# Nanobody replacements against a bleomycin resistance protein

A tryptophan, set in a loop between a glycine and a proline, is the most distinctive residue of this site on the bleomycin resistance protein from Pseudomonas. Our binder is a nanobody. The structures and binding effects below may be plausible, but all are computed and none is measured.

Target: MFKLNALVPELIVSDLQHSLYFYCDVLGFRVEYDRPEDQFAFLSFGNSQIMLEQDWHDDSPWRVGPLEPPYGRGINLSIECLDAQALVCALEKAGWPVRRPVEEHWYRSNDRQFGQRNFLVLDPDGYLLRFAEEIGMK

Starting binder: EVQLVESGGGQVETGGSLRLSCQASGSTSDIILMAWFRQRPGKEREFVATIFSAPGITTYGSSVKGRFTISRDNAKSTVYLQMNSLKPEDTAVYYCYALGVYGWSWGQGTQVTVSS

Predicted structure:
């Protein structure tokens, strides 16, 4: 039984089955539950959670305005992972190119630095994902 | 940068067939996927079909599954949409779309009109 995170993004997608292939079959996300009648799925990856819902093209309150690919312009999702290079290898085996390969970056947090190995990839609708492997503080 | 040029639109009777083509040029090695979208009168653009650059995985919108087939010719950098068993509700402007590693592109659109 999973516990709902305090913040869970929901992504409107153009084709739920293609998104599920990408997140689950290629990257190893788990479907915690779904509602096929709503074309909806709740996914987890470690402690991260996202929801996917296929676009109904209706006037629902979830749609702020017209949607046109690529989606998610102006947002990126940082998703914790244990092995960034393994995820890149999985994407390469699936023929899915990454936007930026694994790089080591150090970010200031007050008087210390926080290190990550991270890479960038676009999902089928263009949502920008940053997979981040924590490597310590200095 | 990728440029997309659609062709093959036209007028056809209900039950007929058309084949759309989308030729990609430019930075085609950066393409993640190519897709067809359509815009029916008074509606926003909607998903029709997608083809993954490799290994050629395809997906289809529910309203066209079983009737439309997306395919590609790697040698020509061209994606096709074979539209069979056309219905009046398939009347739309059909747009080619490419999502690349560093950007995206839309084609100019090609009109498909299905008459009774």
């Amino acid at each position: 039984m999973f516990k709902l995170n305090a913040l869970v993004p929901e992504l409107i997608v153009s084709d739920l089955q293609h998104s599920l292939y990408f997140y689950c079959d290629v990257l190893g996300f788990r479907v915690e539950y779904d509602r096929p009648e709503d074309q909806f799925a709740f996914l987890s990856f470690g402690n991260s959670q996202i929801m996917l819902e296929q676009d109904w093209h209706d006037d629902s309150p979830w749609r702020v305005g017209p949607l046109e690919p690529p989606y998610g312009r102006g947002i990126n999702l940082s998703i914790e992972c244990l092995d960034a290079q393994a995820l890149v290898c999985a994407l390469e085996k699936a023929g899915w190119p990454v936007r930026r390969p694994v790089e080591e970056h150090w970010y200031r947090s007050n008087d210390r630095q926080f290190g990550q190995r991270n890479f960038l990839v676009l999902d089928p609708d263009g949502y920008l994902l940053r997979f981040a492997e924590e490597i310590g503080m200095k | 940068e990728v440029q997309l040029v659609e062709s093959g639109g036209g007028q056809v009777e209900t039950g007929g067939s058309l084949r759309l083509s989308c030729q990609a040029s430019g930075s085609t090695s950066d393409i993640i996927l190519m897709a067809w979208f359509r815009q029916r009168p008074g509606k926003e653009r909607e998903f029709v079909a997608t083809i993954f650059s490799a290994p050629g995985i395809t997906t289809y919108g529910s309203s066209v599954k079983g009737r439309f087939t997306i395919s590609r010719d790697n040698a020509k950098s061209t994606v096709y949409l074979q539209m069979n068993s056309l219905k009046p509700e398939d009347t739309a402007v059909y747009y080619c779309y490419a999502l690349g590693v560093y950007g995206w592109s839309w084609g100019q659109g090609t009109q498909v009109t299905v008459s009774s």

Numbering runs sequentially along each chain and follows no antibody scheme. At the start, the binder's CDR1 and CDR2 meet target W96, H18 and Y21, while CDR3 and the framework reach target P69 and P70. Each mutant is made from the reference, the best design so far, and takes its place only if it fares better.

## F52->Y / Y97->F

Here's what F52->Y / Y97->F does to this binder: it lowers predicted affinity. In CDR2, residue 52 keeps target W96 but trades Y21 for packing and a backbone hydrogen bond at P124. In CDR3, F97 still rests on target P69. One ring gains a hydroxyl and the other loses one, and either could be responsible.

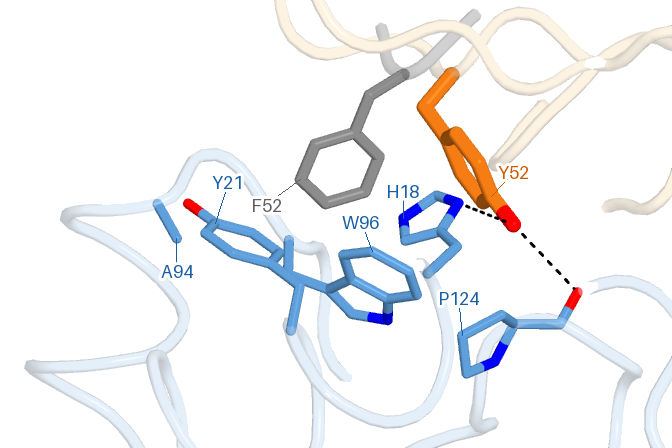
F52->Y near target Y21, W96 and P124, with the old side chain gray, the new one orange and target residues blue. Dashes in these pictures mark polar contacts in a single prediction; only those that persist from model to model count as bonds in the text.

## F52->K

Were the binder to take on F52->K, the result would be a large loss of predicted binding. The phenylalanine lies against target Y21 and W96, whereas the lysine mutant cannot be placed reliably. A charge is probably unwelcome between these aromatic rings.

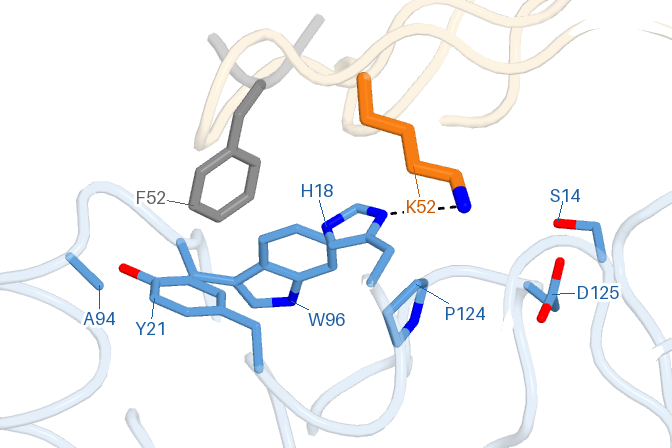
F52->K with target H18, Y21 and W96.

## T50->Q / L99->M

Predicted binding to the target after T50->Q / L99->M: reduced. In CDR2, Q50 leaves target H18 to hydrogen-bond with S14. In CDR3, M99 keeps target G126 and adds D125. Other contacts shift, with binder L33 losing target P124 and binder F47 losing target D15, so the longer side chains may disturb the fit.

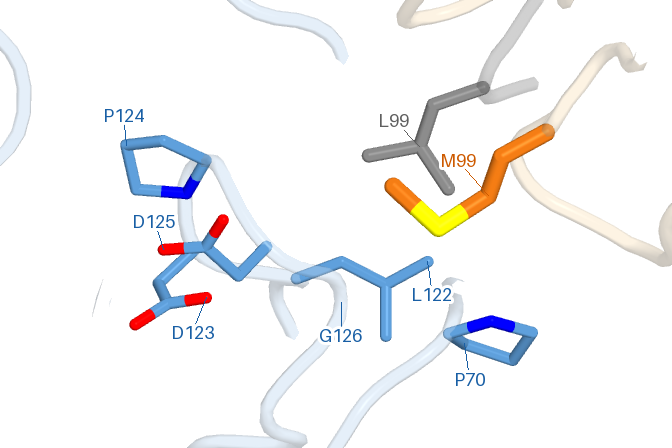
L99->M with target D125 and G126.

## P55->K / I57->P

Here's what P55->K / I57->P does to this binder: it raises predicted affinity. Residue 55, previously without a steady contact, now grazes target K93, while P57 packs on target Y21 as the isoleucine did. Framework F37 also gains target S14. The proline may stiffen CDR2, though this mutant cannot separate the two effects. It becomes the reference.

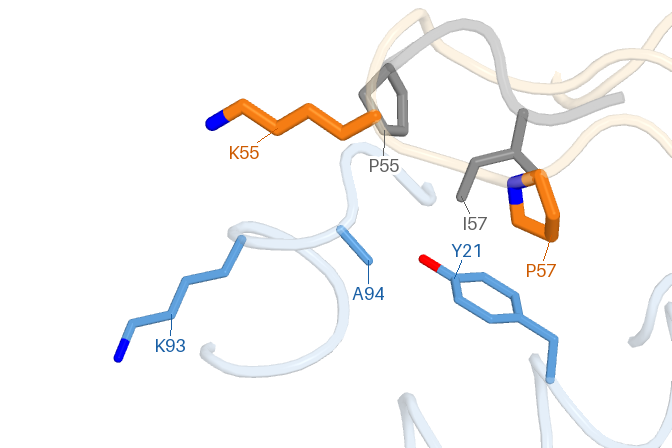
I57->P / P55->K with target Y21, K93 and A94.

## L33->E / T50->I

Were the binder to take on L33->E / T50->I, the result would be a loss of predicted binding. In CDR1, E33 keeps target P124, adds W96 and hydrogen-bonds to H18. Binder I50 stays against that histidine. Burying a carboxylate may cost more than its hydrogen bond repays, although the isoleucine could also contribute.

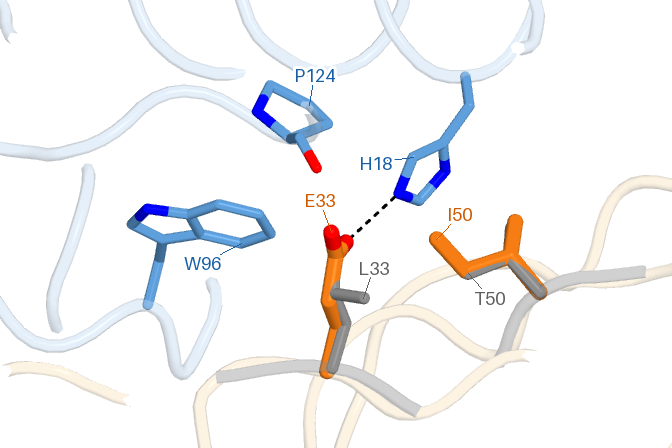
L33->E / T50->I with target H18, W96 and P124.

## L33->V / Y102->S

Modelled binding to the target after L33->V / Y102->S: reduced. The shorter V33 exchanges target P124 for H18 and W96. In CDR3, residue 102 only brushes target R99 in either form, and W104 loses target R73. Leucine's reach may matter, but it is not tested alone.

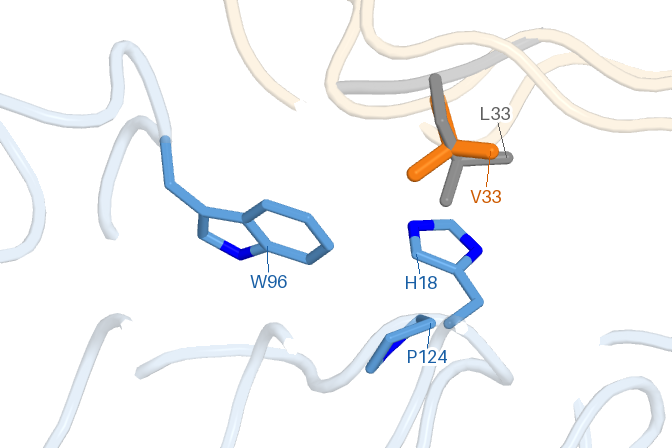
L33->V with target H18, W96 and P124.

## Y97->F / L99->E

Here's what Y97->F / L99->E does to this binder: it sharply lowers predicted affinity. The reference sets these residues against target P69 and G126, but the mutant has no dependable pose. Glutamate near target D123 and D125 could be repelled, though the missing hydroxyl remains a suspect too.

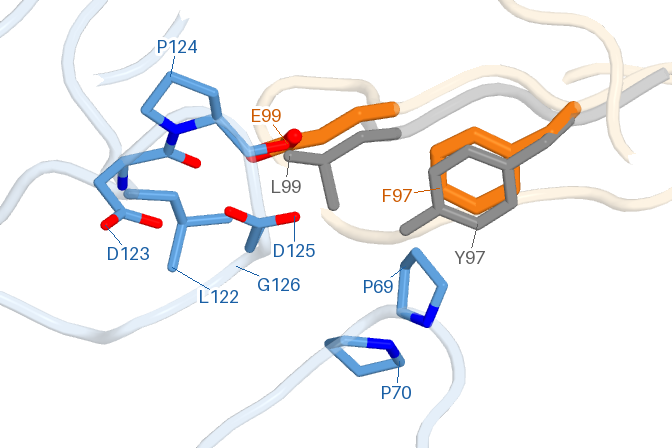
L99->E / Y97->F with target P69, D123, D125 and G126.

## T59->L / W104->Y

Were the binder to take on T59->L / W104->Y, the expected result would be a loss of binding. In CDR2, L59 keeps target H18 but cannot make threonine's hydrogen bond to D15. The smaller ring of Y104 keeps target P70 and loses R73. Either loss could explain the decline.

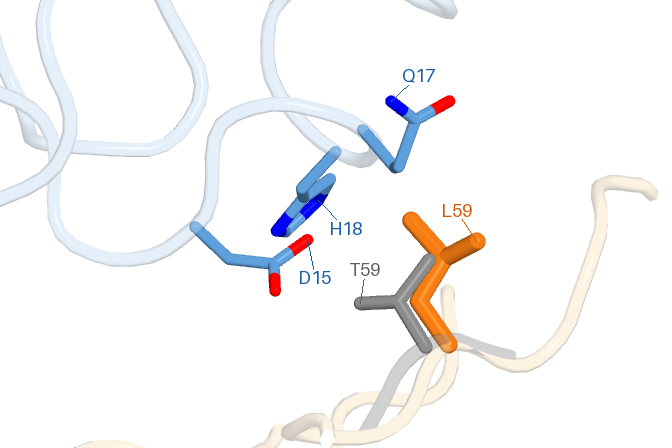
T59->L with target D15 and H18.

## F52->V

Predicted binding to the target after F52->V: improved. In the reference, F52 packs on target W96, and valine preserves that contact. Binder K55 also gains target A94. A compact apolar side chain perhaps lets CDR2 settle closer. This mutant becomes the reference.

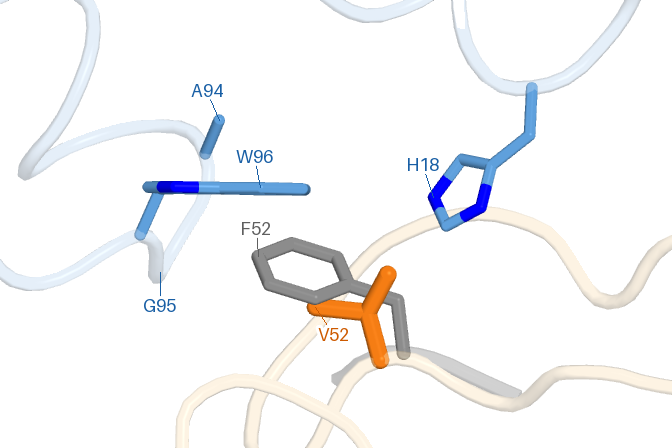
F52->V with target A94, G95 and W96.

## T28->I / V52->I

Here's what T28->I / V52->I does to this binder: it lowers predicted affinity. Residue 28 in CDR1 has no lasting contact either way. Binder I52 keeps target W96 and adds Y21, so extra contact does not guarantee improvement. A preference for small size at 52 would fit, but an indirect effect from 28 is possible.

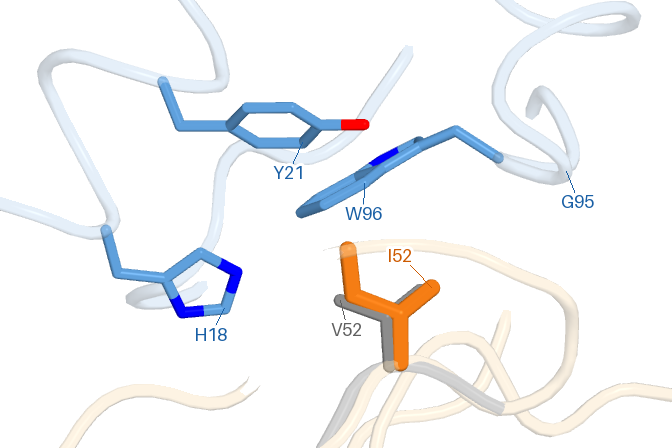
V52->I with target Y21 and W96.

## P57->I / V101->A

Were the binder to take on P57->I / V101->A, the result would be weaker modelled binding. Residue 57 stays on target Y21. In CDR3, A101 retains target P97 and the backbone hydrogen bond to R99, but no longer packs against that arginine. Binder I32 also loses target L122. Thinner packing or a looser CDR2 could be the cause.

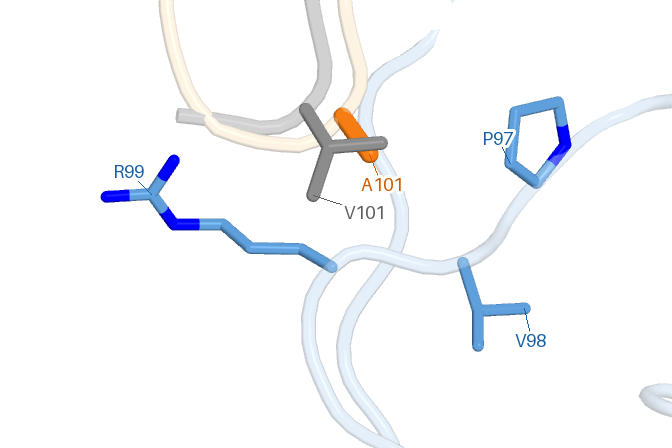
V101->A with target P97, V98 and R99.

## S53->I / G103->D

Predicted binding to the target after S53->I / G103->D: improved. Neither position, in CDR2 and CDR3 respectively, touches the target steadily before or after. Binder L33 gains target W96, while binder W104 loses target R73. These contacts do not clearly explain the gain, which may come from loop shape. The pair is carried into the new reference.

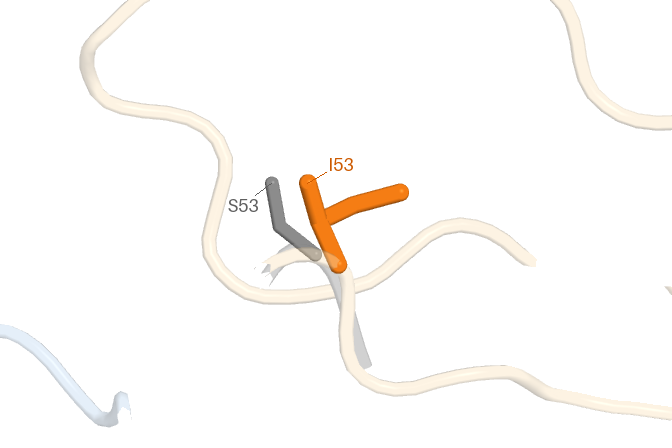
S53->I, with no target residue near enough to draw.

## T59->V / G100->Y

Here's what T59->V / G100->Y does to this binder: it lowers predicted affinity. Valine matches threonine's shape and packs on target D15 and H18, but lacks the hydroxyl that bonds to D15. In CDR3, Y100 skims target L122 just as glycine does, so its bulk earns little. Binder L33 also loses target W96.

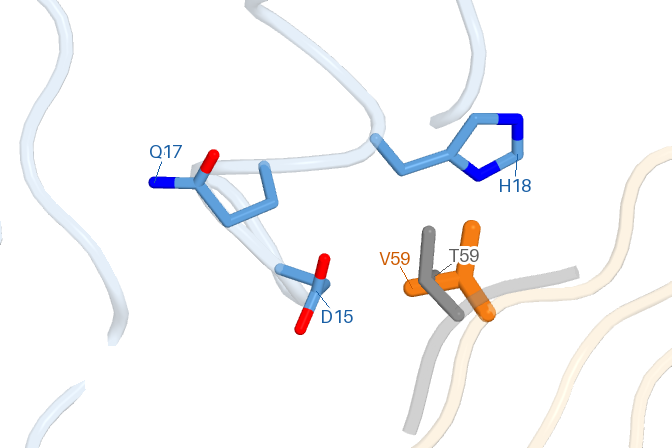
T59->V with target D15 and H18.

## Y97->L

Were the binder to take on Y97->L, the result would be a loss of predicted binding. Leucine still meets target P69, but framework W106 loses its hydrogen bond to target E68. Aromatic rings stack well on proline, and tyrosine may also help to position the nearby tryptophan.

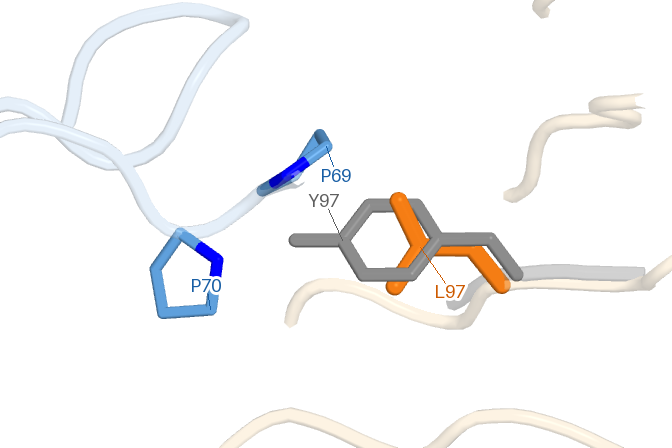
Y97->L with target P69 and P70.

## K55->Y / T59->G

Computed binding to the target after K55->Y / T59->G: reduced. Binder Y55 spreads over target K93, A94 and G95, but gives up the hydrogen bond that lysine makes in the reference to the K93 backbone. Binder G59 loses target H18 and the bond to D15. The added packing apparently cannot offset these losses.

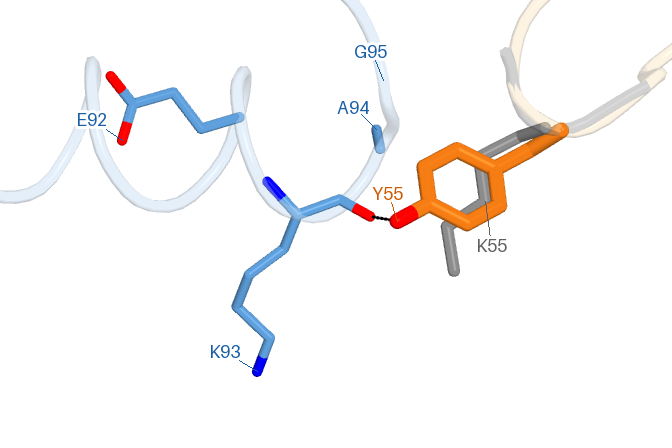
K55->Y with target K93, A94 and G95.

## K55->P

Here's what K55->P does to this binder: it lowers predicted affinity. Proline cannot donate the hydrogen bond to the backbone of target K93, and it scarcely reaches A94. This reversion isolates the lysine's value, which plausibly comes from its amine meeting a free carbonyl at the end of a helix.

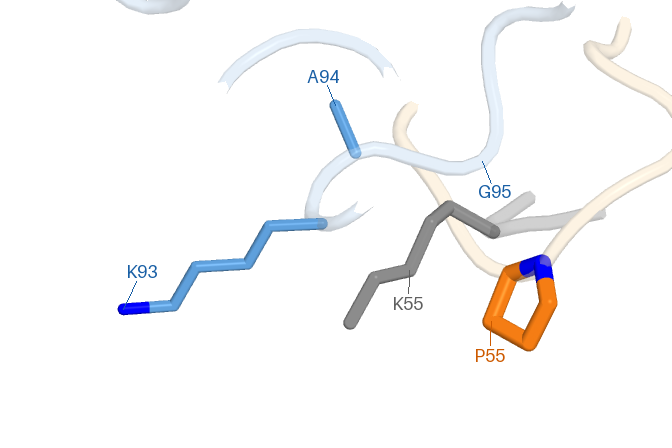
K55->P with target K93 and A94.

## T59->K

Were the binder to take on T59->K, the result would be essentially no change in predicted binding. Lysine gives up the hydrogen bond to target D15 but lies along Q17, H18 and Y21. Broader packing seems to compensate, so that bond is replaceable. The reference keeps T59.

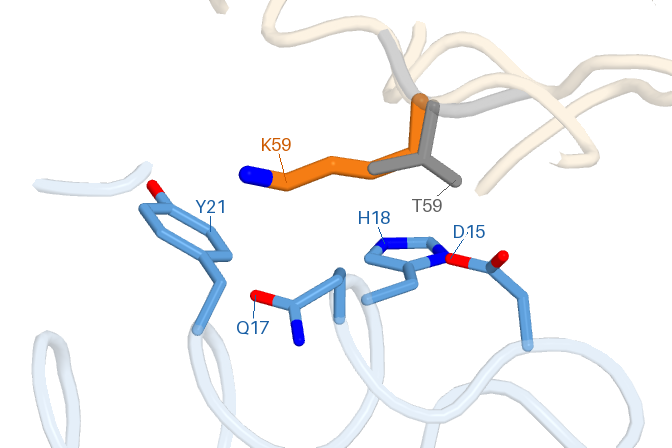
T59->K with target D15, Q17, H18 and Y21.

## Y97->V

Predicted binding to the target after Y97->V: greatly reduced. Valine no longer holds target P69. Binder I32 loses target L122, binder L99 loses target G126, and binder W106 loses its hydrogen bond to target E68. The larger penalty compared with leucine suggests that this position needs enough bulk to reach the proline and support its neighbours.

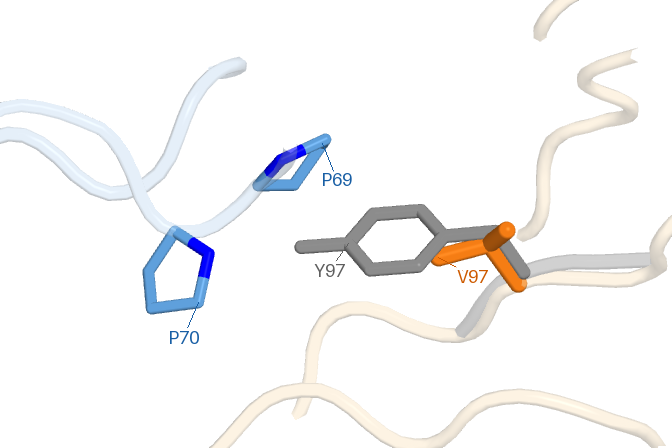
Y97->V with target P69 and P70.

## The resulting design

The best design carries F52->V / S53->I / P55->K / I57->P / G103->D. It is predicted to bind far better than the start, with a confidently modelled interface.

Final binder: EVQLVESGGGQVETGGSLRLSCQASGSTSDIILMAWFRQRPGKEREFVATIVIAKGPTTYGSSVKGRFTISRDNAKSTVYLQMNSLKPEDTAVYYCYALGVYDWSWGQGTQVTVSS

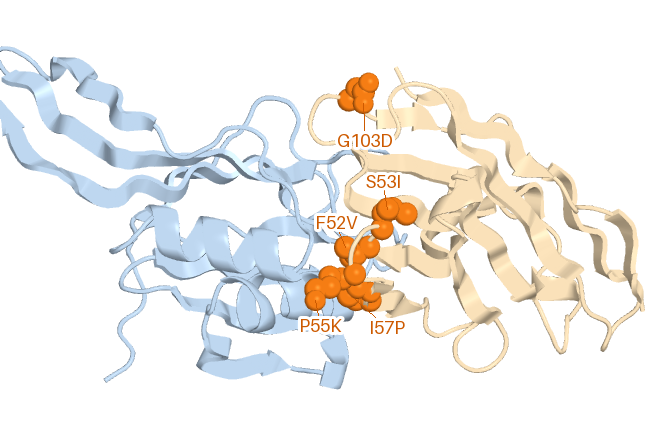
The final complex, with the target pale blue, the binder pale orange and side chains that differ from the start as orange spheres.

## What this target wants

The predictions favor apolar packing around target W96, P97 and P124, supplied by binder I32, L33, V52 and V101. At 52, compact valine does best, and lysine is strongly disfavored. They also favor binder Y97 on target P69, supported by W104 on target P70 and W106 on target E68 and P69. Smaller aliphatic residues at 97 are best avoided.

Among polar contacts, the predictions favor binder K55 reaching the backbone of target K93, and accept threonine or lysine at 59 beside target H18. Framework E44 and R45 form salt bridges with target R63 and E68, though neither is varied here. Binder P57, I53 and D103 are worth keeping, with the caution that each is supported only as part of a pair. On similarly paired evidence, glutamate at 33 or 99 looks unfavorable, and leucine remains the preferred choice at both.